# Side-chain preferences of a minibinder against the anti-sigma F factor antagonist

An arginine stood out at the binding site of the anti-sigma F factor antagonist from Eubacteriales, offering both a positive charge and a long aliphatic stem. The rest of this mostly helical site combined lysines, hydrophobic side chains and small residues that leave the backbone accessible. All structures and binding effects described here were predicted by computation, not measured.

Target sequence: MDKVQLKYETNNNTLIVELEGELDHHVAEDIRIELDDIIERKRIRNLIFDMGLLHFMDSSGIGVIMGRYKNISKLGGKVAVVEVPDKIDKIFTLAGLYRIVEKYQNKREAINRM

Starting binder: PSPEQREIDAKILVVLKPQTKPAKKRMRELFDEGTEESLKEGIEVFVDMFRVLMKYSVPGSDELGDALMAVYNKVLTKKLRVVAENEAAAANQ

Predicted starting complex, target first:
Amino acid sequence: MDKVQLKYETNNNTLIVELEGELDHHVAEDIRIELDDIIERKRIRNLIFDMGLLHFMDSSGIGVIMGRYKNISKLGGKVAVVEVPDKIDKIFTLAGLYRIVEKYQNKREAINRM
Amino acid sequence: PSPEQREIDAKILVVLKPQTKPAKKRMRELFDEGTEESLKEGIEVFVDMFRVLMKYSVPGSDELGDALMAVYNKVLTKKLRVVAENEAAAANQ
């Protein structure tokens, strides 16, 4: 049984998405659809992924982030990750993700610096 | 968009398209080599070109980015699976 929980918070045109559990190919498509809907409906321009409660990710999770980077970039916005656990940080480094998304310690820092 | 903007967009695509083909070829060469350093270099080639395509996003650039992404996704999936298998093996020691 694959479980991921998403919680959302909006600060102006910035969406903060807290990911809890496991982000893999079983859930990636549903997450893509849900995030794209929220971004459009709320006219989001910047996106923050809070990784603090995420304990597993595969390449499908990287695809979710990259796809949102593509869409947010077209709007002139930025994508960031915060609260990145060490295990996930190694995956992001391996994937070259930090060349395109920003890393901050927590959502407060990301909001202030974006 | 204005006729002037359409002309600018077309010129940007003319520049981007011939850069993407060598980047894709270089990615495949590095991924085929298969060493840790060549895989890292290949991912860097992808990310650098992908960032350029997104910075200068114009009609037609999505297909260029998708083509690079497909090569990247295949290699990344394989690499992350190997890392997970190695971690599982280490945990059983």

The binder engaged the target through its second and third helices. Helix 2 lay against target Met66, Tyr69 and Arg99, while helix 3 ran from target Lys70 and Lys74 to target Ser59, Ile91 and Leu94. Each round mutated the working design, meaning the best binder up to that point, and was compared with it.

## Along helix 3

In round 1, Leu80His was predicted to diminish binding sharply. Binder Leu80 had rested against target Asp58, Ser59 and Ile91, whereas the histidine variant could not be placed reliably on the target. A polar ring may have been a poor partner for the target isoleucine, and leucine was retained.

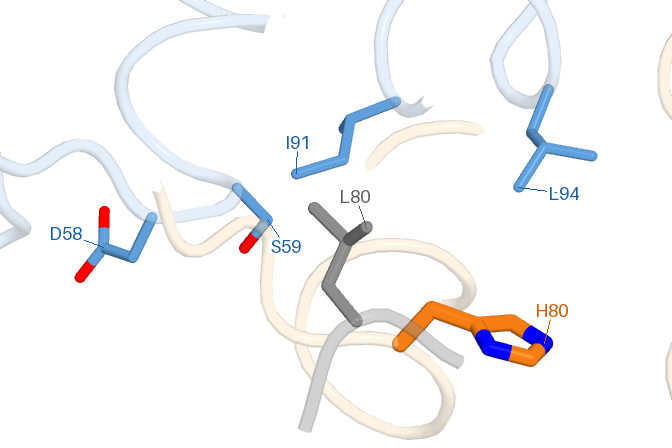
Leu80His is shown with the old side chain in gray, the new one in orange, and target Asp58, Ser59, Ile91 and Leu94 in blue. Dashes in these pictures mark polar contacts in a single prediction; only those that persist from model to model count as bonds in the text.

Round 2 tested Asp66Gln, which diminished predicted binding. The aspartate had formed a salt bridge with target Lys70, but the neutral glutamine found no lasting partner. This suggested that the negative charge was useful there, and the aspartate stayed.

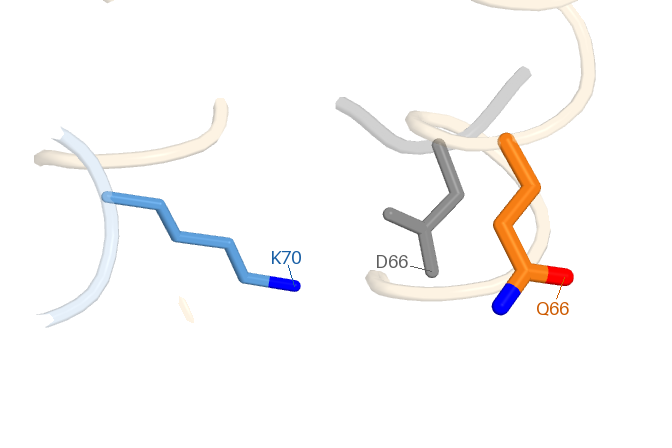
Binder mutation Asp66Gln is shown beside target Lys70.

Leu76Trp, in round 3, brought a large fall in predicted binding and was discarded. The leucine had fitted among target Ser59, Ile62 and Ala95. With tryptophan, no dependable arrangement of the complex emerged, perhaps because the indole was too bulky for that space.

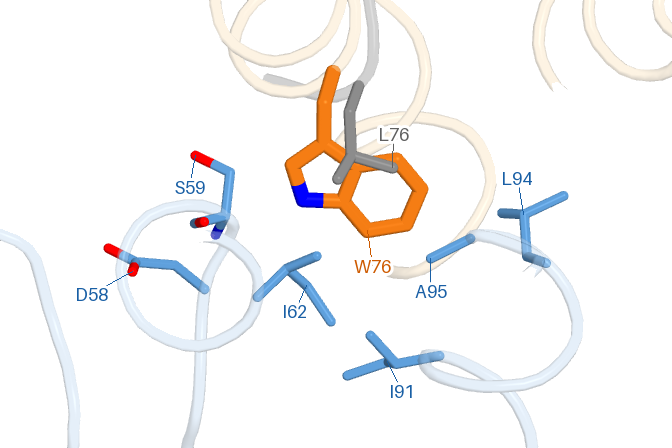
Leu76Trp is drawn among target residues including Ser59, Ile62 and Ala95.

Round 4 introduced Tyr72Phe, and modelled binding was greatly diminished. Binder Tyr72 had leaned on target Ile62 and hydrogen-bonded to the backbone of target Ala95. Phenylalanine lacks only the hydroxyl, yet the variant had no well-defined position on the target, pointing to that hydrogen bond as an anchor. The starting sequence remained the working design.

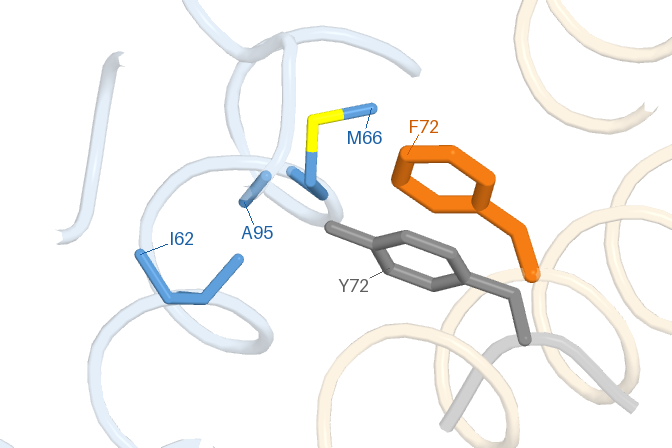
Tyr72Phe is shown with target Ile62, Met66 and Ala95.

In round 5, Asn73Met was predicted to boost binding. The asparagine had made no consistent contact, whereas methionine lay across target Ser59 and Gly63. Glycine leaves an open patch on a helix, which a flexible, nonpolar side chain probably covered well. Although binder Leu80 lost touch with target Asp58, Asn73Met entered the working design.

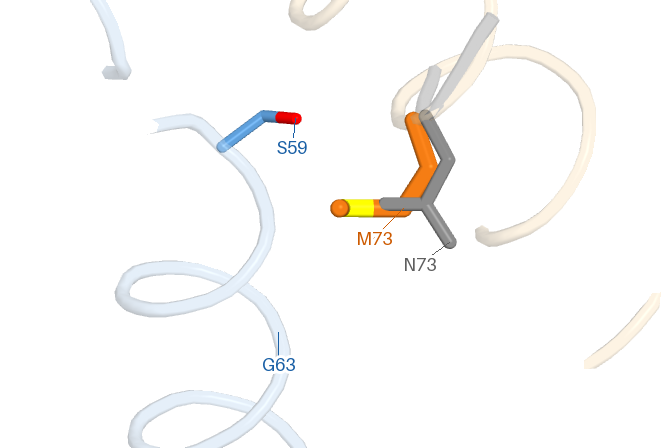
Asn73Met is shown beside target Ser59 and Gly63.

## Around target Ala95

Round 6 made the helix 2 mutation Ile43Leu, which was computed to diminish binding. Both isomers touched target Ala95, but the hydrogen bond from binder Arg51 to the backbone of target Arg99 disappeared. The altered branching may have changed how the helix sat, although the contacts did not establish a cause. Isoleucine was kept.

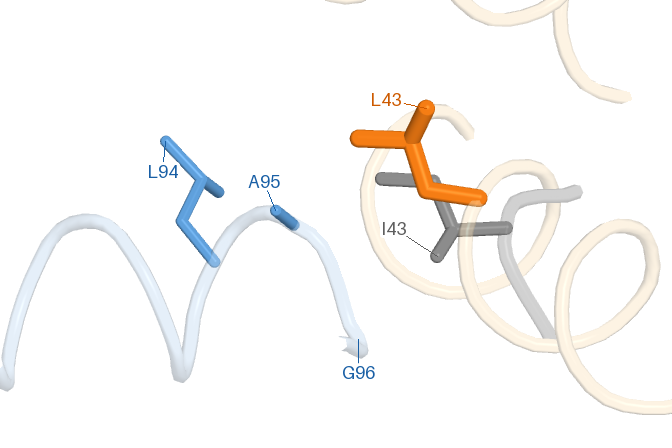
Ile43Leu is drawn with target Leu94, Ala95 and Gly96.

Tyr72Phe recurred in round 7, now with binder Met73 present, and predicted binding again fell steeply. Where tyrosine had engaged target Ile62 and the Ala95 backbone, phenylalanine left the placement of the binder uncertain. The methionine next door apparently could not compensate for the missing hydroxyl, and the mutation was rejected.

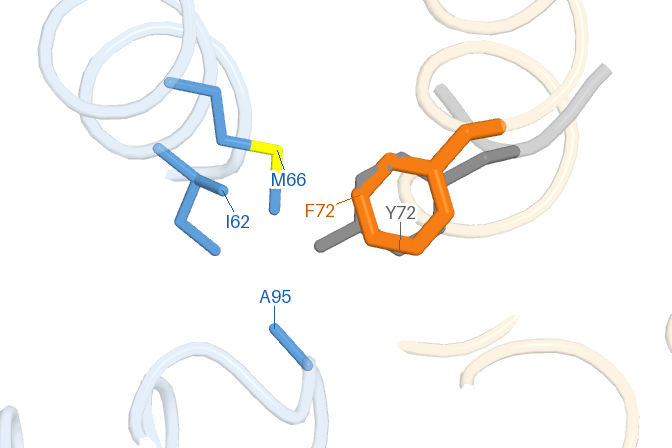
Tyr72Phe is drawn near target Ile62, Met66 and Ala95.

In round 8, Ile43His was predicted to diminish binding severely. The histidine hydrogen-bonded to the backbone of target Ala95 and extended its packing to target Gly96 and Arg99, but the binder shifted. Target Arg99 exchanged its salt bridge with binder Asp48 for one with binder Glu44, lost contact with binder Val47, and came close to the like charge of binder Lys40. Binder Phe50 also left target Met66. The rearrangement seemed to cost more than the new contacts supplied, and histidine was not adopted.

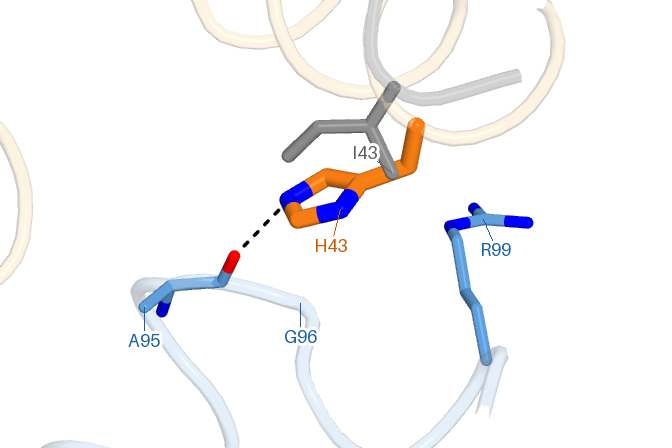
Ile43His is shown with target Ala95, Gly96 and Arg99, with the old binder superimposed on the new pose.

Ile43Gln followed in round 9 and greatly diminished predicted binding, leaving the working design unchanged. Glutamine hydrogen-bonded to the backbone of target Leu94 and Ala95, while binder Tyr72 lost its packing against target Ile62. As with histidine, satisfying a polar group here appeared to come at the expense of nonpolar contact elsewhere.

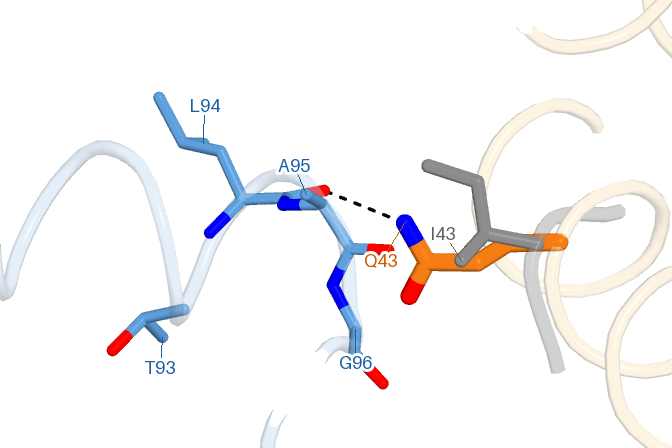
Ile43Gln is shown beside target Thr93, Leu94, Ala95 and Gly96.

## Target Lys70, Arg99 and the surface between them

Round 10 combined Pro22Ile with Gly65Thr, and the pair was predicted to boost binding. On helix 3, threonine reached target Lys70 from a position where glycine had made no stable contact. Binder position 22, in helix 1, had no regular target partner before or after. Binder Phe50 gained contact with target Ile100, while binder Glu44 and Asp62 stopped packing against target Arg99 and Lys70, respectively. Replacing proline and glycine may also have steadied the helices, but the effects of the mutations could not be separated. Both were carried forward.

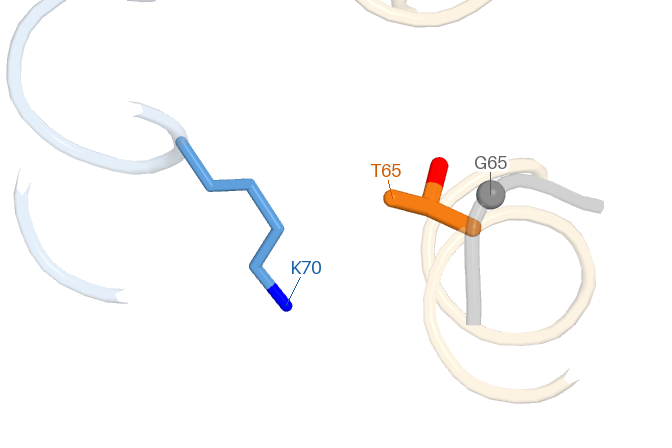
Gly65Thr is shown next to target Lys70.

Round 11 paired Asp66Glu with Leu76Tyr, and computed binding dropped sharply. The original residues had supplied a salt bridge to target Lys70 and packing against target Ser59, Ile62 and Ala95, whereas the variant gave no trustworthy complex. The earlier tryptophan result made aromatic bulk at binder position 76 a plausible cause, though the longer acid could have contributed. Neither mutation was kept.

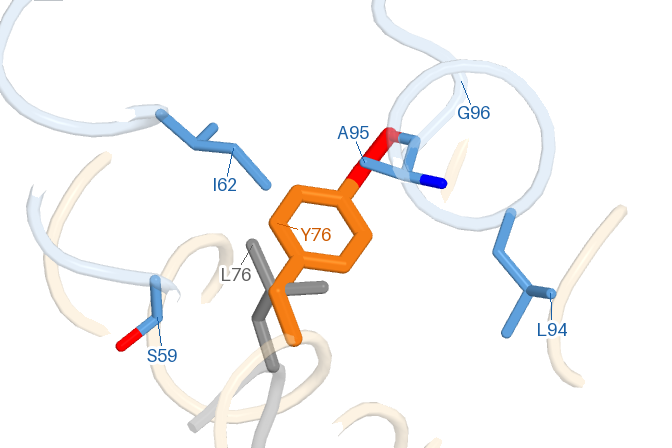
Leu76Tyr is drawn with target Ser59, Ile62, Leu94, Ala95 and Gly96.

Together, Ile43Phe and Asp48Trp were predicted to diminish binding strongly in round 12 and were set aside. Binder Ile43 had by then only grazed target Leu94, Ala95 and Gly96, and phenylalanine settled against the first of these. Tryptophan gave up the salt bridge to target Arg99 without finding a steady replacement, and binder Tyr72 parted from target Ile62. Either helix 2 mutation could have been responsible.

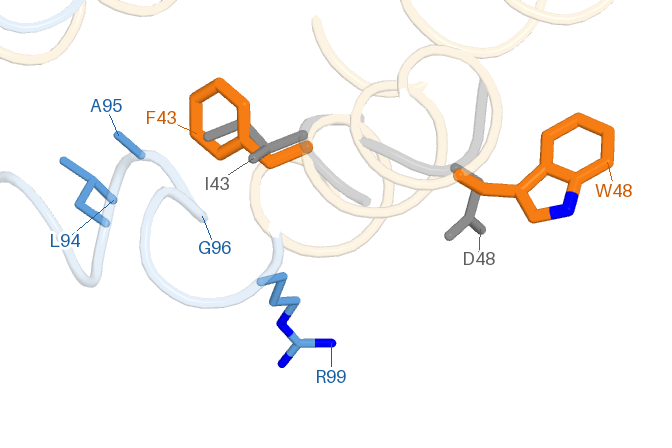
Ile43Phe and Asp48Trp are shown with target Leu94, Ala95, Gly96 and Arg99.

Round 13 tested Asp48Trp alone, and the predicted loss of binding was also large. The binder took up a different pose, with the tryptophan against target Ser59 and Ser60 in place of the aspartate's pairing with target Arg99. That salt bridge may have helped to orient the binder, or the exposed indole may have favored another surface. The aspartate was retained.

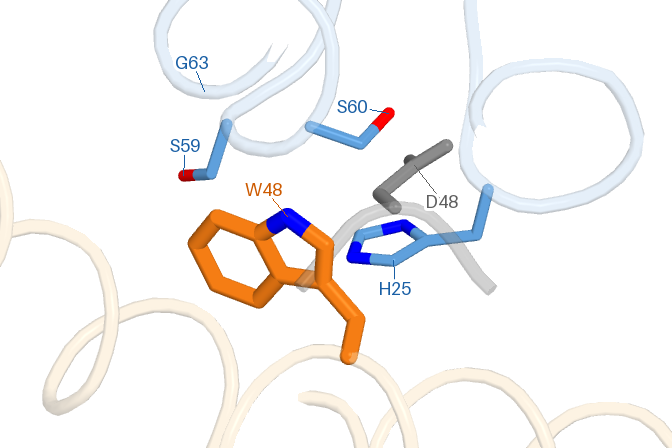
Asp48Trp is shown with target His25, Ser59, Ser60 and Gly63, with the old binder superimposed on the new pose.

## Near target Ser59 and Leu94

Leu80Phe, in round 14, left predicted binding essentially unchanged. Leucine had touched target Ser59 and Ile91, while phenylalanine met target Ile91 and Leu94 in a shifted complex. Binder Leu76 lost target Ser59, and binder Lys79 lost target Leu94. Gains and losses seemed to cancel, suggesting that this position tolerated a nonpolar ring better than histidine. The working design kept leucine.

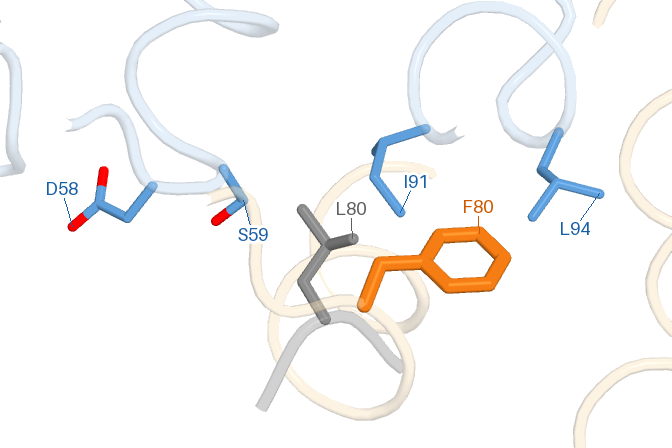
Leu80Phe is drawn with target Asp58, Ser59, Ile91 and Leu94.

In round 15, Val47Ile with Leu76Asp was predicted to diminish binding greatly. On helix 2, isoleucine preserved the valine's contacts with target Arg99 and Ile100 and added target Gly96. On helix 3, aspartate abandoned the leucine's packing against target Ser59, Ile62 and Ala95. Nearby, target Ser59 gained a hydrogen bond with the backbone of binder Met73 but lost one with binder Thr77, and binder Lys79 and Leu80 also lost contacts. A charge in the leucine's largely nonpolar seat was the likelier cause, although neither mutation was tested alone. Both were dropped.

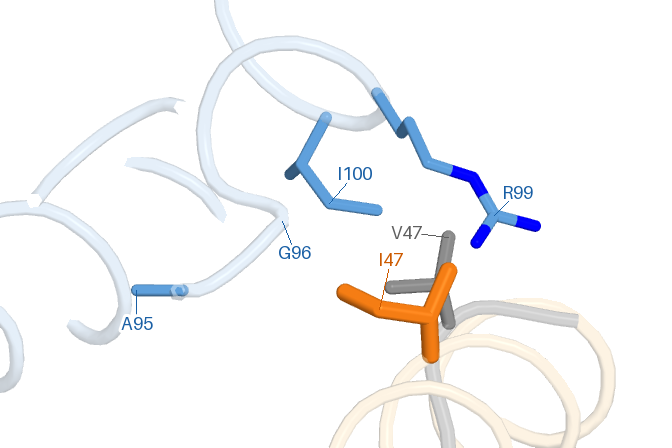
Val47Ile is shown with target Ala95, Gly96, Arg99 and Ile100.

## Helix 2 opposite target Arg99

Round 16 introduced Arg51Leu, which boosted predicted binding. The binder arginine had hydrogen-bonded to the backbone of target Arg99, whereas leucine only brushed target Arg99 and Ile100. The new contacts arose on helix 3, where binder Lys79 hydrogen-bonded to the backbone of target Leu94, and binder Leu80 and Val83 closed against that same residue. Removing a positive charge near target Arg99 may have let the binder settle better, but the leucine's own contacts did not explain the gain. The mutation joined the working design.

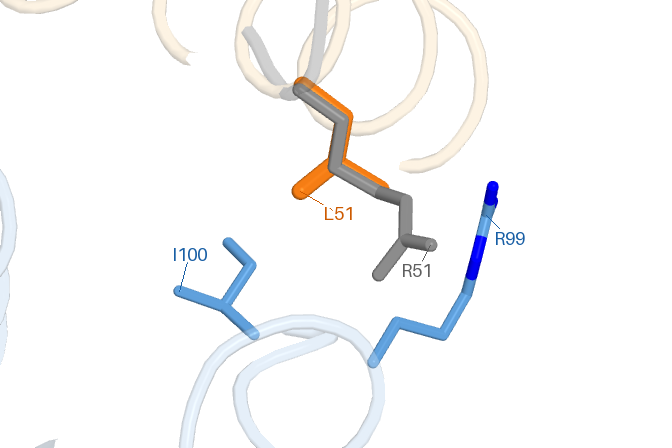
Arg51Leu is drawn beside target Arg99 and Ile100.

In round 17, Glu44Leu was predicted to diminish binding and was not retained. In the working design, the glutamate formed a salt bridge with target Arg99. Leucine could only rest against the arginine, and binder Ile43 lost contact with target Ala95. Charge pairing seemed to suit this position better than nonpolar contact alone.

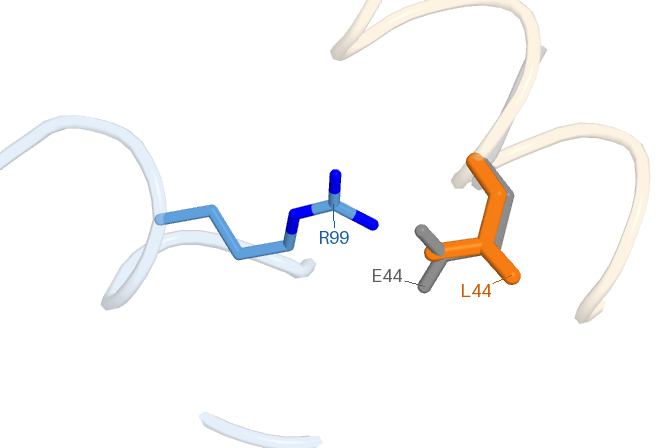
Glu44Leu is shown next to target Arg99.

## The whole interface

The best design overall came from round 16 and carried Pro22Ile, Arg51Leu, Gly65Thr and Asn73Met. It was predicted to bind far better than the starting design, and its interface was modelled with confidence.

Final binder: PSPEQREIDAKILVVLKPQTKIAKKRMRELFDEGTEESLKEGIEVFVDMFLVLMKYSVPGSDELTDALMAVYMKVLTKKLRVVAENEAAAANQ

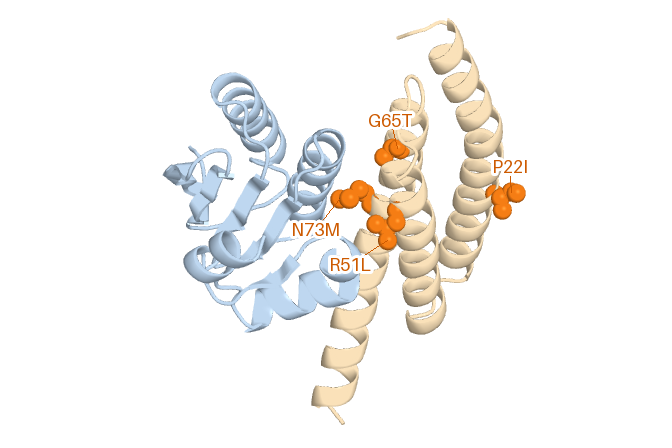
The final complex is shown with the target in pale blue, the binder in pale orange, and the side chains that differ from the start as orange spheres.

On binder helix 3, the predictions favored tyrosine at position 72, with its hydroxyl available to the backbone of target Ala95, and methionine at 73 over target Ser59 and Gly63. Leucine was preferred at binder position 76, where every variant carrying an aromatic or acidic residue fared much worse. Position 80 accepted leucine or phenylalanine, but not histidine. Binder Thr65, against target Lys70, was favored in combination with binder Ile22.

On binder helix 2, isoleucine was preferred at position 43 over every alternative tried, including polar residues that added hydrogen bonds, and leucine was preferred to arginine at 51. Binder Phe46, Phe50 and Met54, with Met69 from helix 3, covered target Met66 and Tyr69, although these positions were never varied.

Around this nonpolar center, the predictions favored acids facing the target's basic residues: binder Glu44 and Asp48 for target Arg99, and binder Asp66 for target Lys70. Untested salt bridges from binder Asp62 to target Lys74 and from binder Glu87 to target Lys90 followed the same pattern. The changes to avoid, by these predictions, were neutralizing the tested acids, removing the tyrosine hydroxyl, and placing bulky or polar side chains at binder positions 43 and 76 beside target Ala95.